Redesigning a minibinder against a Chloroflexota MpsC domain-containing protein

The target is a Na+-translocating membrane potential-generating system MpsC domain-containing protein from Chloroflexota, and the binder is a 65-residue helical minibinder. Every structure was modelled, and every reported effect rests on an interface score from a structure prediction model; nothing was measured.

Target: MTKKTRSEMEDEFSKAMIRFEKDYFGRGSVEARTYILHDMILVRLRGILTPAEQTLAESREGMLMVKDTRRQLFETARPHLVEMVRQITGARMISLHSDMSTSSGERIVVLIVDTNLSNPG
Starting binder: SRIIKIRIELLRAKVQSSNLDNKDAVRFLYDKAKEVLRMAREAGMPESDIRELERYVRMLRRKLQ

Modelled complex:
């Protein structure tokens, strides 16, 4: 069994996050880009809003509700993210940080792990 | 009632777009549908809104079984 490179982990994480978005939020056009920076896994997800959500987000009330509903659902999926980090990197997830922009249809996810992943052996 | 109408529209959008084979997503939507239905009844929303929400609750309940 060969040790994964940083690039391989980034690619695996991007694919896993696209599937995660589809499984929980239902969109097939999601793009994901992952950057591993020491003990941080940063994922940029684009194209995450459905057309209906985009329309609802045109008002402030709708925007806040879209963000809050997606945040709540994302939190229920936290155990899935814990396992994803373990399976792909072997590291343990310490903390999770995320937010989304309804105007750009993007989500930023930062996962802090217990190991420096930039120098996989 | 405008806030509740937006909640109904968002719930409708999520039911239509979500993977209903994912039980975590279904459980979340089921709980949300019940919450929105309670709010809609308390606010006196039109019967058509109430019936729509009741359909979502019944459908999502079946998906959890």
């Amino acid at each position: 069994m060969t040790k994964k490179t940083r690039s391989e982990m980034e690619d695996e994480f991007s694919k896993a996050m696209i599937r995660f978005e589809k499984d929980y939020f239902g969109r097939g056009s999601v793009e994901a880009r992952t950057y591993i920076l020491h003990d941080m896994i940063l994922v940029r997800l684009r194209g995450i809003l459905t057309p209906a959500e985009q329309t609802l987000a045109e008002s402030r009330e709708g925007m806040l509700m879209v963000k809050d509903t997606r945040r709540q659902l994302f939190e229920t999926a936290r155990p899935h993210l814990v396992e994803m980090v373990r399976q792909i990197t072997g590291a343990r997830m310490i903390s999770l940080h995320s937010d989304m922009s309804t105007s750009s249809g993007e989500r930023i996810v930062v996962l802090i792990v217990d190991t420096n992943l930039s120098n996989p052996g | 009632s405008r806030i509740i109408k937006i909640r109904i529209e968002l719930l409708r959008a999520k039911v239509q777009s979500s993977n209903l084979d994912n039980k975590d997503a279904v459980r979340f939507l089921y709980d949300k549908a019940k919450e929105v239905l309670r709010m809609a009844r308390e606010a006196g929303m039109p019967e058509s809104d109430i019936r729509e929400l009741e359909r979502y609750v019944r459908m999502l309940r079946r998906k959890l079984q």

The site poses a mixed chemical problem. Target residues Leu56, Met65, Val66 and Leu73 offer a nonpolar surface, with Tyr24 and Phe25 adding aromatic rings at one end. Around them lie charged groups: Glu53, Glu61 and Asp23 are acidic, Arg70 is basic. A binder must cover the greasy part while satisfying the polar edge. The starting binder laid its first helix along Leu56, Glu61 and Met65, its loop near Asp23, and its second helix over Thr69, Gln72 and Leu73. Each design below changed the best sequence so far, called the parent sequence.

1. Binding to the target was assessed for the p.Leu10Ile variant, which was predicted to bind less strongly than the parent sequence. Leu10, in the binder's first helix, packed on target residues Leu56, Met65, Val66 and Thr69. The model found no dependable placement for Ile10. Isoleucine is as nonpolar as leucine but branches closer to the backbone, so side-chain shape probably mattered here. The parent sequence stayed as it was.

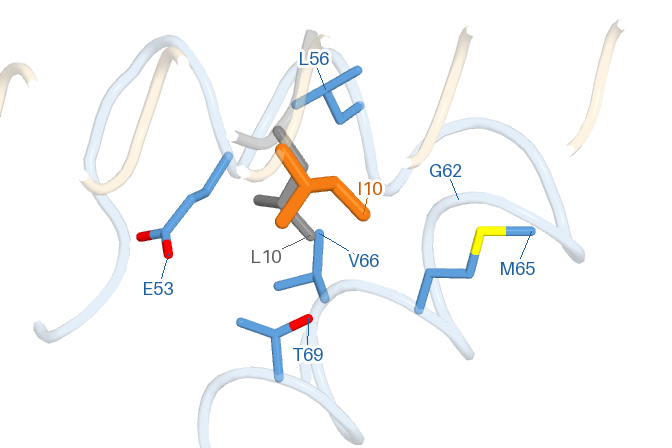
Close-up of p.Leu10Ile, with the old side chain in gray, the new one in orange and target residues, including Leu56, Met65, Val66 and Thr69, in blue. Here and below, any dashes link polar atoms that lie close in one sampled model; a bond that most other predictions lack is treated as absent in the text.

2. The likely effect of p.Ile6Leu, p.Arg7Val and p.Lys14Asn together was that binding got much weaker. All three positions are in the first helix. Ile6 and Arg7 had packed on the target's Met65, while Lys14 formed a salt bridge with Glu53 and sat near the like charge of Arg70. None of the replacements was placed reliably, so the contacts do not show which change did the harm. None was kept.

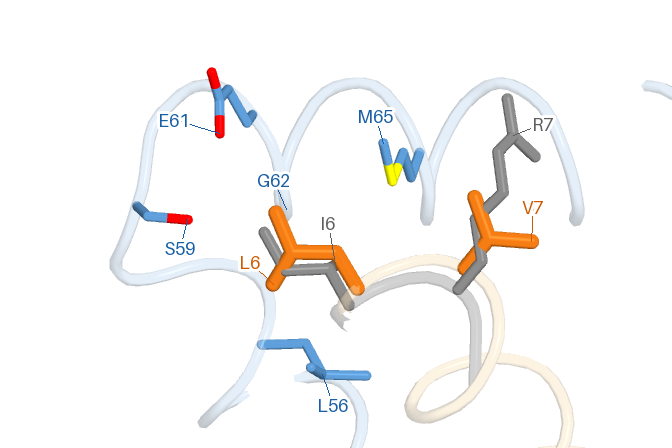
Close-up of p.Ile6Leu and p.Arg7Val near target residues Leu56, Glu61 and Met65.

3. With p.Asp24Pro, this binder was predicted to grip the target about the same. Asp24, at the start of the second helix, had hydrogen-bonded to the target's Tyr24 and packed on it. Pro24 kept the packing but lost the hydrogen bond, which was therefore probably worth little in this setting. The change was not carried forward.

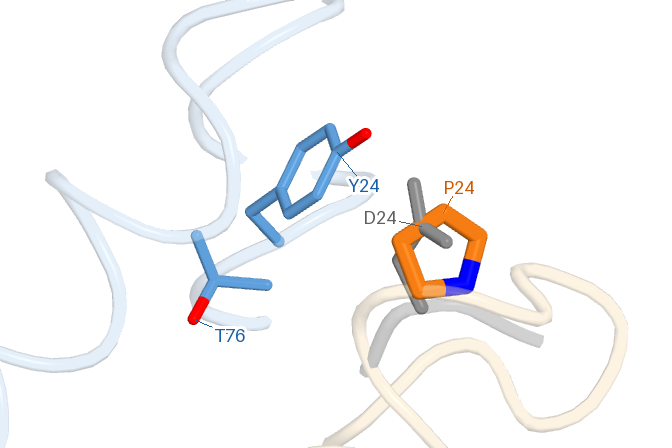
Close-up of p.Asp24Pro beside target residues Tyr24 and Thr76.

4. Carrying p.Ile6Met, the binder was probably a stronger binder than the parent sequence. Ile6 had packed on the target's Met65 alone; Met6 packed on both Glu61 and Met65. Methionine's longer, flexible side chain likely suited this stretch. There was some cost nearby, as binder residue Ile3 lost its contact with Met65 and Glu9 lost its contact with Leu56. Met6 was carried forward.

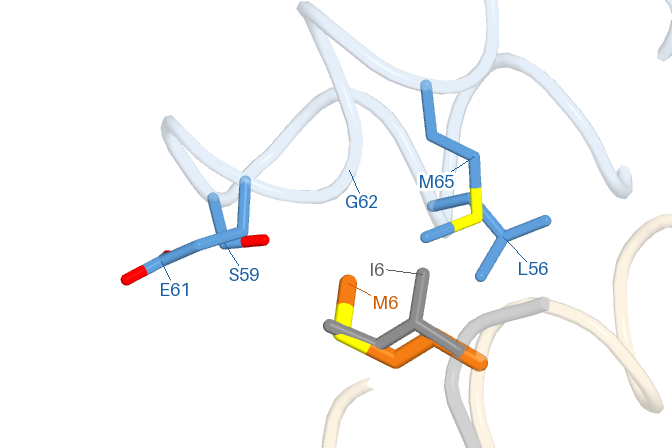
Close-up of p.Ile6Met near target residues Leu56, Glu61 and Met65.

5. Predicted binding of this binder to the target, given p.Arg7Lys and p.Asn22Val, dropped sharply. Arg7 had packed on the target's Met65. Asn22, in the loop, had used its side chain to hydrogen-bond to the backbone of Asp23, and it also packed on Tyr24. Neither new residue was placed with confidence. Valine's side chain cannot hydrogen-bond, a plausible part of the loss, but the two changes were not separated. Both were dropped.

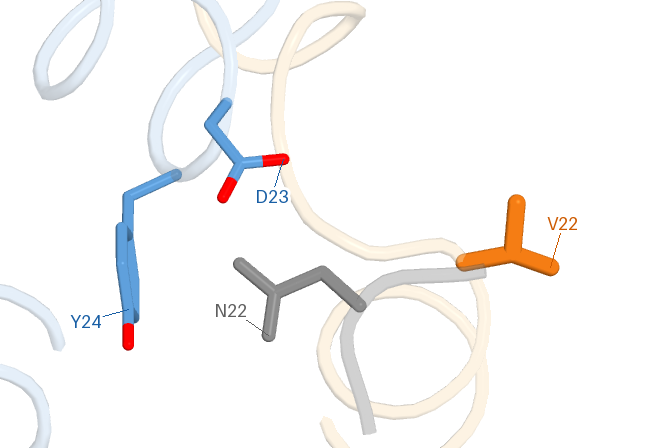
Close-up of p.Asn22Val by target residues Asp23 and Tyr24, with the variant laid onto the earlier design's pose.

6. Binding to the target was assessed for the variant with p.Lys14Leu and p.Asp24Pro, which was predicted to bind more strongly than the parent sequence. Lys14 gave up its salt bridge with the target's Glu53, and Leu14 made only slight contact with Glu53, Thr69 and Arg70. Pro24 again kept its packing on Tyr24 without the hydrogen bond. Elsewhere, binder residue Glu9 regained Leu56, Asn19 hydrogen-bonded through its side chain to the backbone of Asp23, and Phe28 reached Thr76. Since Pro24 alone had been about neutral in an earlier parent, Leu14 may deserve more of the credit, perhaps because it removed a positive charge near Arg70. Both changes were carried forward.

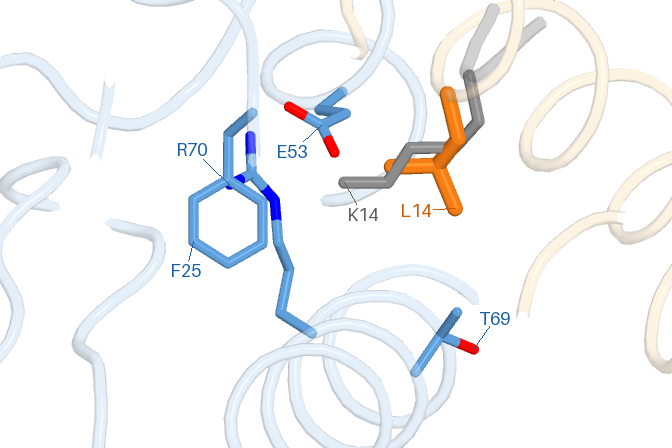
Close-up of p.Lys14Leu near target residues Glu53, Thr69 and Arg70.

7. The likely effect of p.Leu10Ala with p.Asn19Leu was that binding got much weaker. Leu10 had covered the target's Leu56, Met65, Val66 and Thr69, and the loop residue Asn19 had held the backbone of Asp23. The model was unsure where either replacement sat. Alanine is probably too small to fill leucine's place, although the loss of Asn19's polar side chain may have contributed too. The parent sequence was retained.

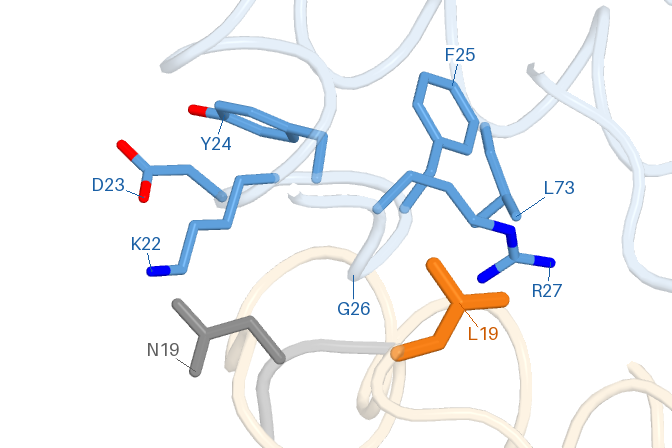
Close-up of p.Asn19Leu, with target residues including Asp23, Tyr24 and Phe25.

8. With p.Ala25Trp, this binder was predicted to grip the target far worse. Ala25, in the second helix, had only grazed the target's Tyr24 and Leu73. Trp25 packed on Tyr24, Phe25 and Leu73, and its side chain hydrogen-bonded to the backbone of Tyr24, while neighboring Pro24 lost its packing on Tyr24. On contacts alone this looks like a gain, so they do not explain the result; tryptophan's sheer bulk may have been the trouble. Ala25 stayed.

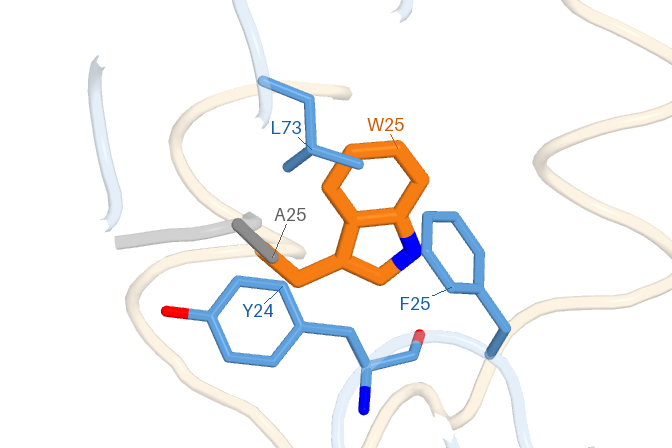
Close-up of p.Ala25Trp among target residues Tyr24, Phe25 and Leu73.

9. Carrying p.Arg2Thr, p.Ser17Leu and p.Pro24His, the binder was probably a much weaker binder than the parent sequence. Arg2, near the start of the first helix, had lain lightly against the target's Ser59 and Glu61; Thr2 held nothing steadily. Leu17 packed on Thr50, where Ser17 had made only slight contacts, and His24 still packed on Tyr24. Losing a positive charge near Glu61 is one possible cost, but the three changes cannot be told apart. None was kept.

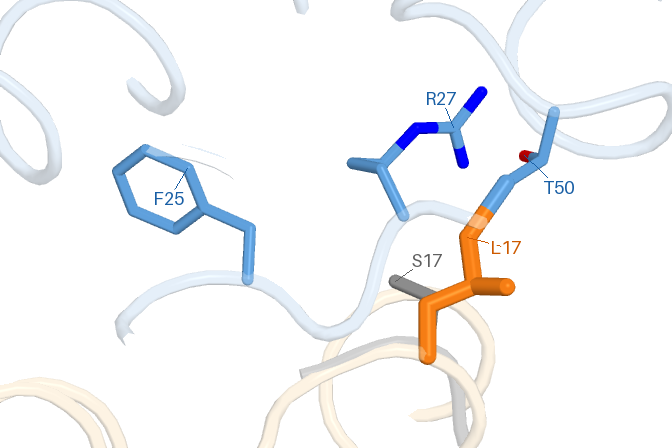
Close-up of p.Ser17Leu near target residues Phe25, Arg27 and Thr50.

10. Predicted binding of this binder to the target, given p.Leu10Val, dropped. Val10 still packed on the target's Met65, Val66 and Thr69 but no longer on Leu56. Valine is shorter than leucine, which probably left that part of the surface less well covered. Met6 also lost Leu56, though it gained Gly62, and Leu14 gained Thr69. Leu10 remained in the parent sequence.

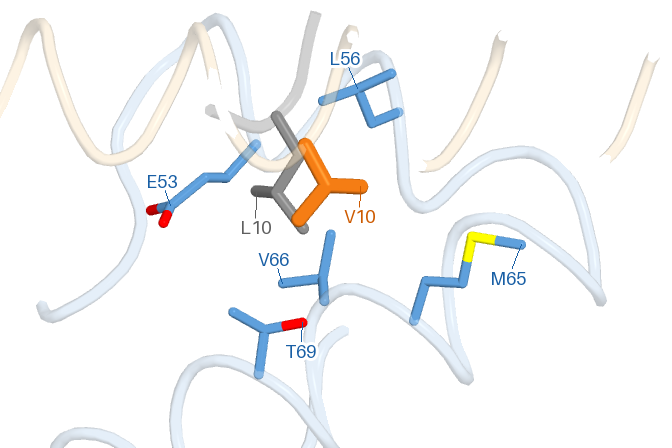
Close-up of p.Leu10Val with target residues Leu56, Met65, Val66 and Thr69.

11. Binding to the target was assessed for the p.Ser18Leu variant, which was predicted to bind more strongly than the parent sequence. Ser18, in the loop after the first helix, had made only marginal contact with the target's Tyr24, Phe25 and Gly26. Leu18 packed on Phe25 and Leu73. A nonpolar side chain against two nonpolar ones is a likely reason for the gain. Leu18 was carried forward.

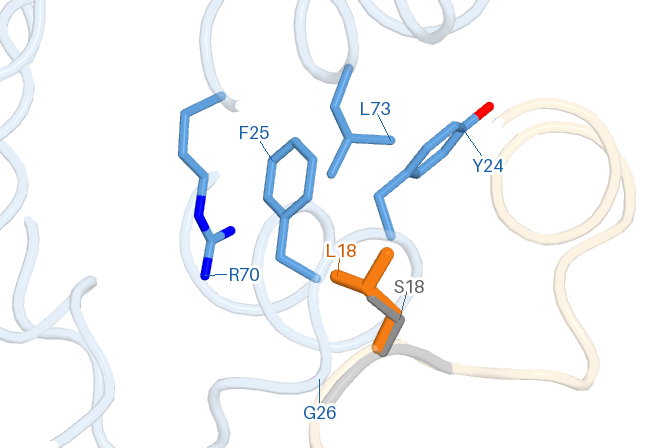
Close-up of p.Ser18Leu near target residues Tyr24, Phe25 and Leu73.

12. The likely effect of p.Arg7Glu, p.Asn22Asp and p.Phe28Tyr together was that binding got much weaker. Glu7 still packed on the target's Met65, Asp22 hydrogen-bonded to Tyr24 and His80, and Tyr28 kept Phe28's packing on Thr69, Gln72, Leu73 and Thr76. Lys32 lost its hydrogen bond to Gln72. With so much preserved, the contacts do not account for the size of the drop. The added negative charge may have been unwelcome on a surface with several acidic residues. All three changes were dropped.

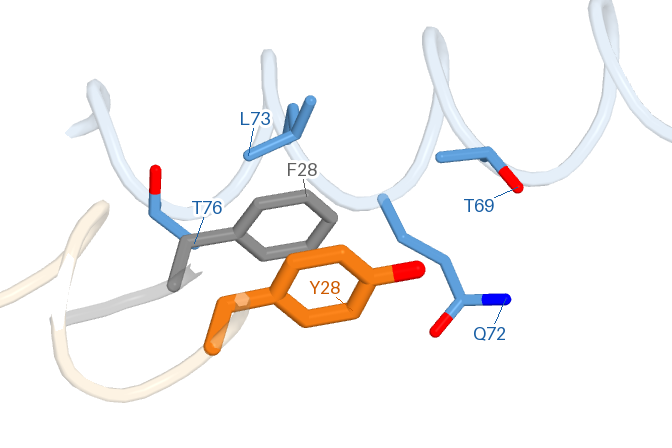
Close-up of p.Phe28Tyr over target residues Thr69, Gln72, Leu73 and Thr76.

13. With p.Arg2Tyr and p.Phe28Asn, this binder was predicted to grip the target far worse. Arg2 had formed a salt bridge with the target's Glu61, and Phe28, in the second helix, had covered Thr69, Gln72, Leu73 and Thr76. Neither replacement had a trustworthy position. Small, polar asparagine is probably a poor stand-in for a large aromatic ring, but tyrosine also removed Arg2's charge, so the blame stays shared. The parent sequence was unchanged.

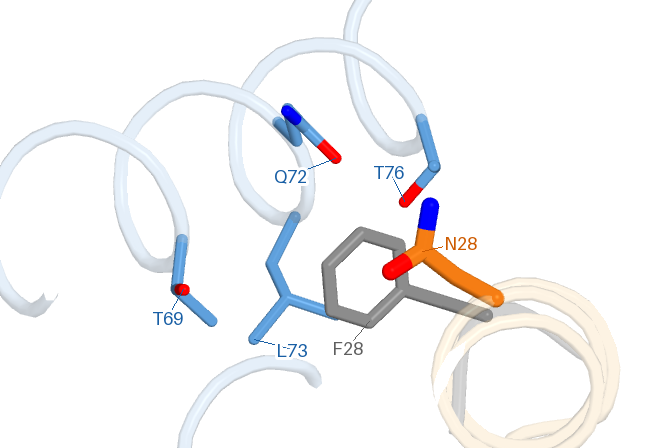
Close-up of p.Phe28Asn at target residues Thr69, Gln72, Leu73 and Thr76.

14. Carrying p.Lys32Arg, the binder was probably no different a binder from the parent sequence. Lys32, further along the second helix, had hydrogen-bonded to the target's Gln72. Arg32 kept that bond and added one to Thr69. Both side chains are long and positively charged, which likely explains why the swap was tolerated. It was not carried forward.

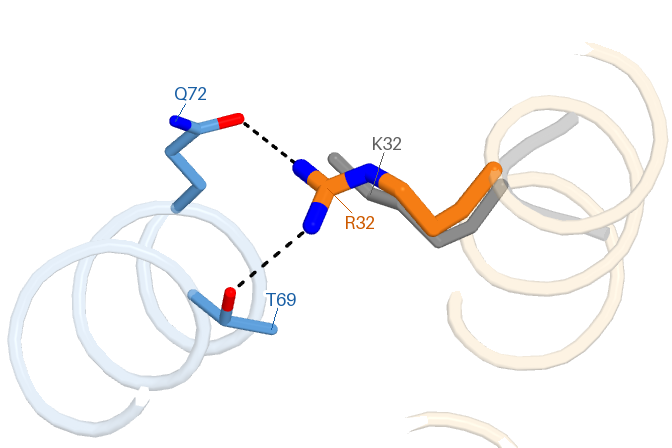
Close-up of p.Lys32Arg with target residues Thr69 and Gln72.

15. Predicted binding of this binder to the target, given p.Lys5Gly and p.Leu18Pro, dropped sharply. Position 5, in the first helix, held no steady contact before or after. Pro18 packed on the target's Gly26 instead of Phe25 and Leu73, while Asn19 lost its bond to the backbone of Asp23 and Lys32 its bond to Gln72. Losing leucine's nonpolar contacts is a likely part of the cost, though Gly5 was not tested separately. Neither change was kept.

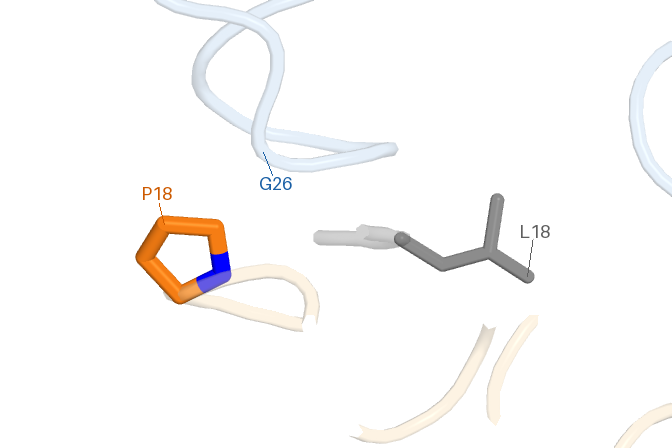
Close-up of p.Leu18Pro near target residue Gly26, with the old binder laid onto the new pose.

16. Binding to the target was assessed for the variant with p.Ile4Val, p.Ala25Val and p.Val36Ile, which was predicted to bind more strongly than the parent sequence. Positions 4 and 36, in the first and second helices, held no steady target contact before or after. Val25 packed on the target's Tyr24, which Ala25 had only brushed. Valine's modest extra size may have helped there, but the three changes were not separated. All were carried forward.

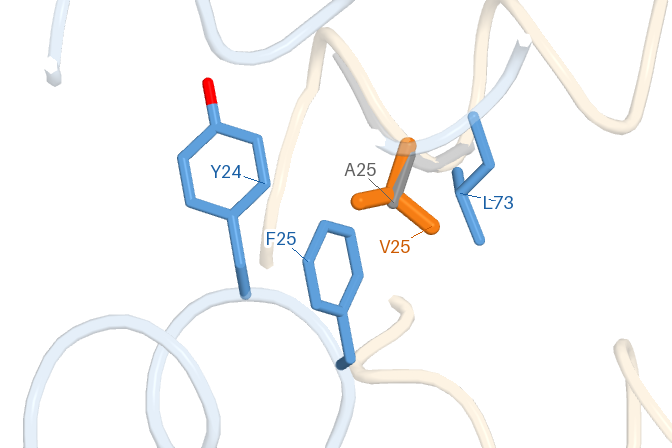
Close-up of p.Ala25Val near target residues Tyr24, Phe25 and Leu73.

17. The likely effect of p.Gln16Asn with p.Lys32Arg was that binding got stronger. Position 16, in the first helix, held no steady target contact either way, and Arg32 kept the hydrogen bond to the target's Gln72. The new contacts came in the loop: Asn19 packed on Phe25 and paired with it backbone to backbone, and Asn22's side chain hydrogen-bonded to the backbone of Tyr24. Arg32 alone had been about neutral in an earlier parent, so Asn16 may have contributed, but that was not isolated. Both changes were carried forward.

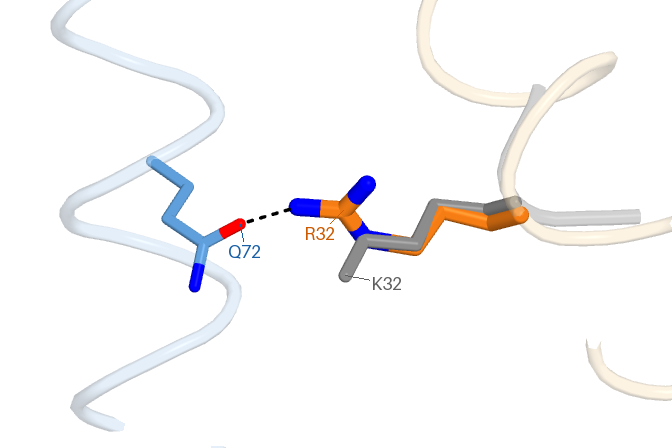
Close-up of p.Lys32Arg beside target residue Gln72.

18. With p.Asn19Glu and p.Phe28Met, this binder was predicted to grip the target far worse. Glu19 gained a salt bridge with the target's Lys22 but lost Asn19's bonds to the backbones of Asp23 and Phe25, along with its packing on Phe25. Met28 kept Gln72, Leu73 and Thr76 but lost Thr69. Methionine has no aromatic ring, a possible cost, yet the loop change may matter as much. The parent sequence stood.

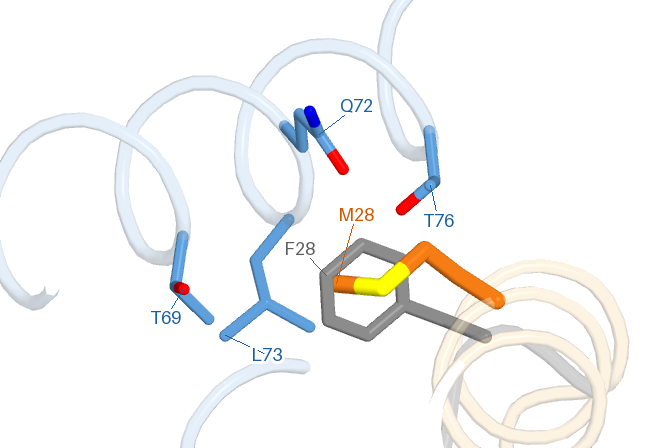
Close-up of p.Phe28Met over target residues Thr69, Gln72, Leu73 and Thr76.

The best design overall was the one that added p.Gln16Asn and p.Lys32Arg to the changes already carried forward. It was predicted to bind much more strongly than the starting binder.

Final binder: SRIVKMRIELLRALVNSLNLDNKPVVRFLYDRAKEILRMAREAGMPESDIRELERYVRMLRRKLQ

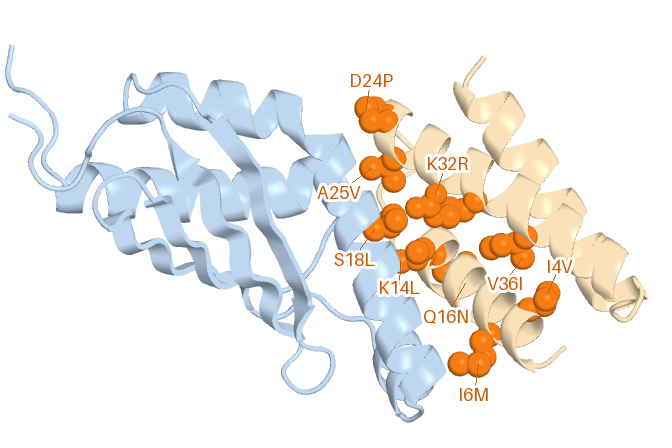
The whole final complex, with the target in pale blue, the binder in pale orange and the side chains that differ from the start as orange spheres.

Taken together, the predictions favor a binder that covers the nonpolar surface with closely fitted side chains and meets the polar edge with a few well-placed groups. The clearest lesson is at position 10, which faces Leu56, Met65, Val66 and Thr69. Leucine was preferred there; isoleucine and valine each cost binding on their own, and alanine failed in company. At position 6, flexible methionine was favored against Glu61 and Met65. At position 18, leucine was favored against Phe25 and Leu73.

Other lessons are less certain because changes came together. Phenylalanine at position 28 is best kept over Thr69, Gln72, Leu73 and Thr76, since every design that replaced it fared far worse, always alongside other changes. The same caution supports arginine at positions 2 and 7, near Glu61 and Met65, and asparagine at 19 and 22, which hold the backbone around Asp23 and Tyr24. Position 14 appears to tolerate leucine without its salt bridge to Glu53. Position 25 may accept valine, whereas tryptophan was clearly disfavored. Position 24 can be proline at little cost, and position 32 can be lysine or arginine, either of which can reach Gln72.

What to avoid, on these predictions, is reshaping Leu10, forcing great bulk in at position 25, or judging a change by its contacts alone: several designs gained contacts and were still predicted to bind far worse.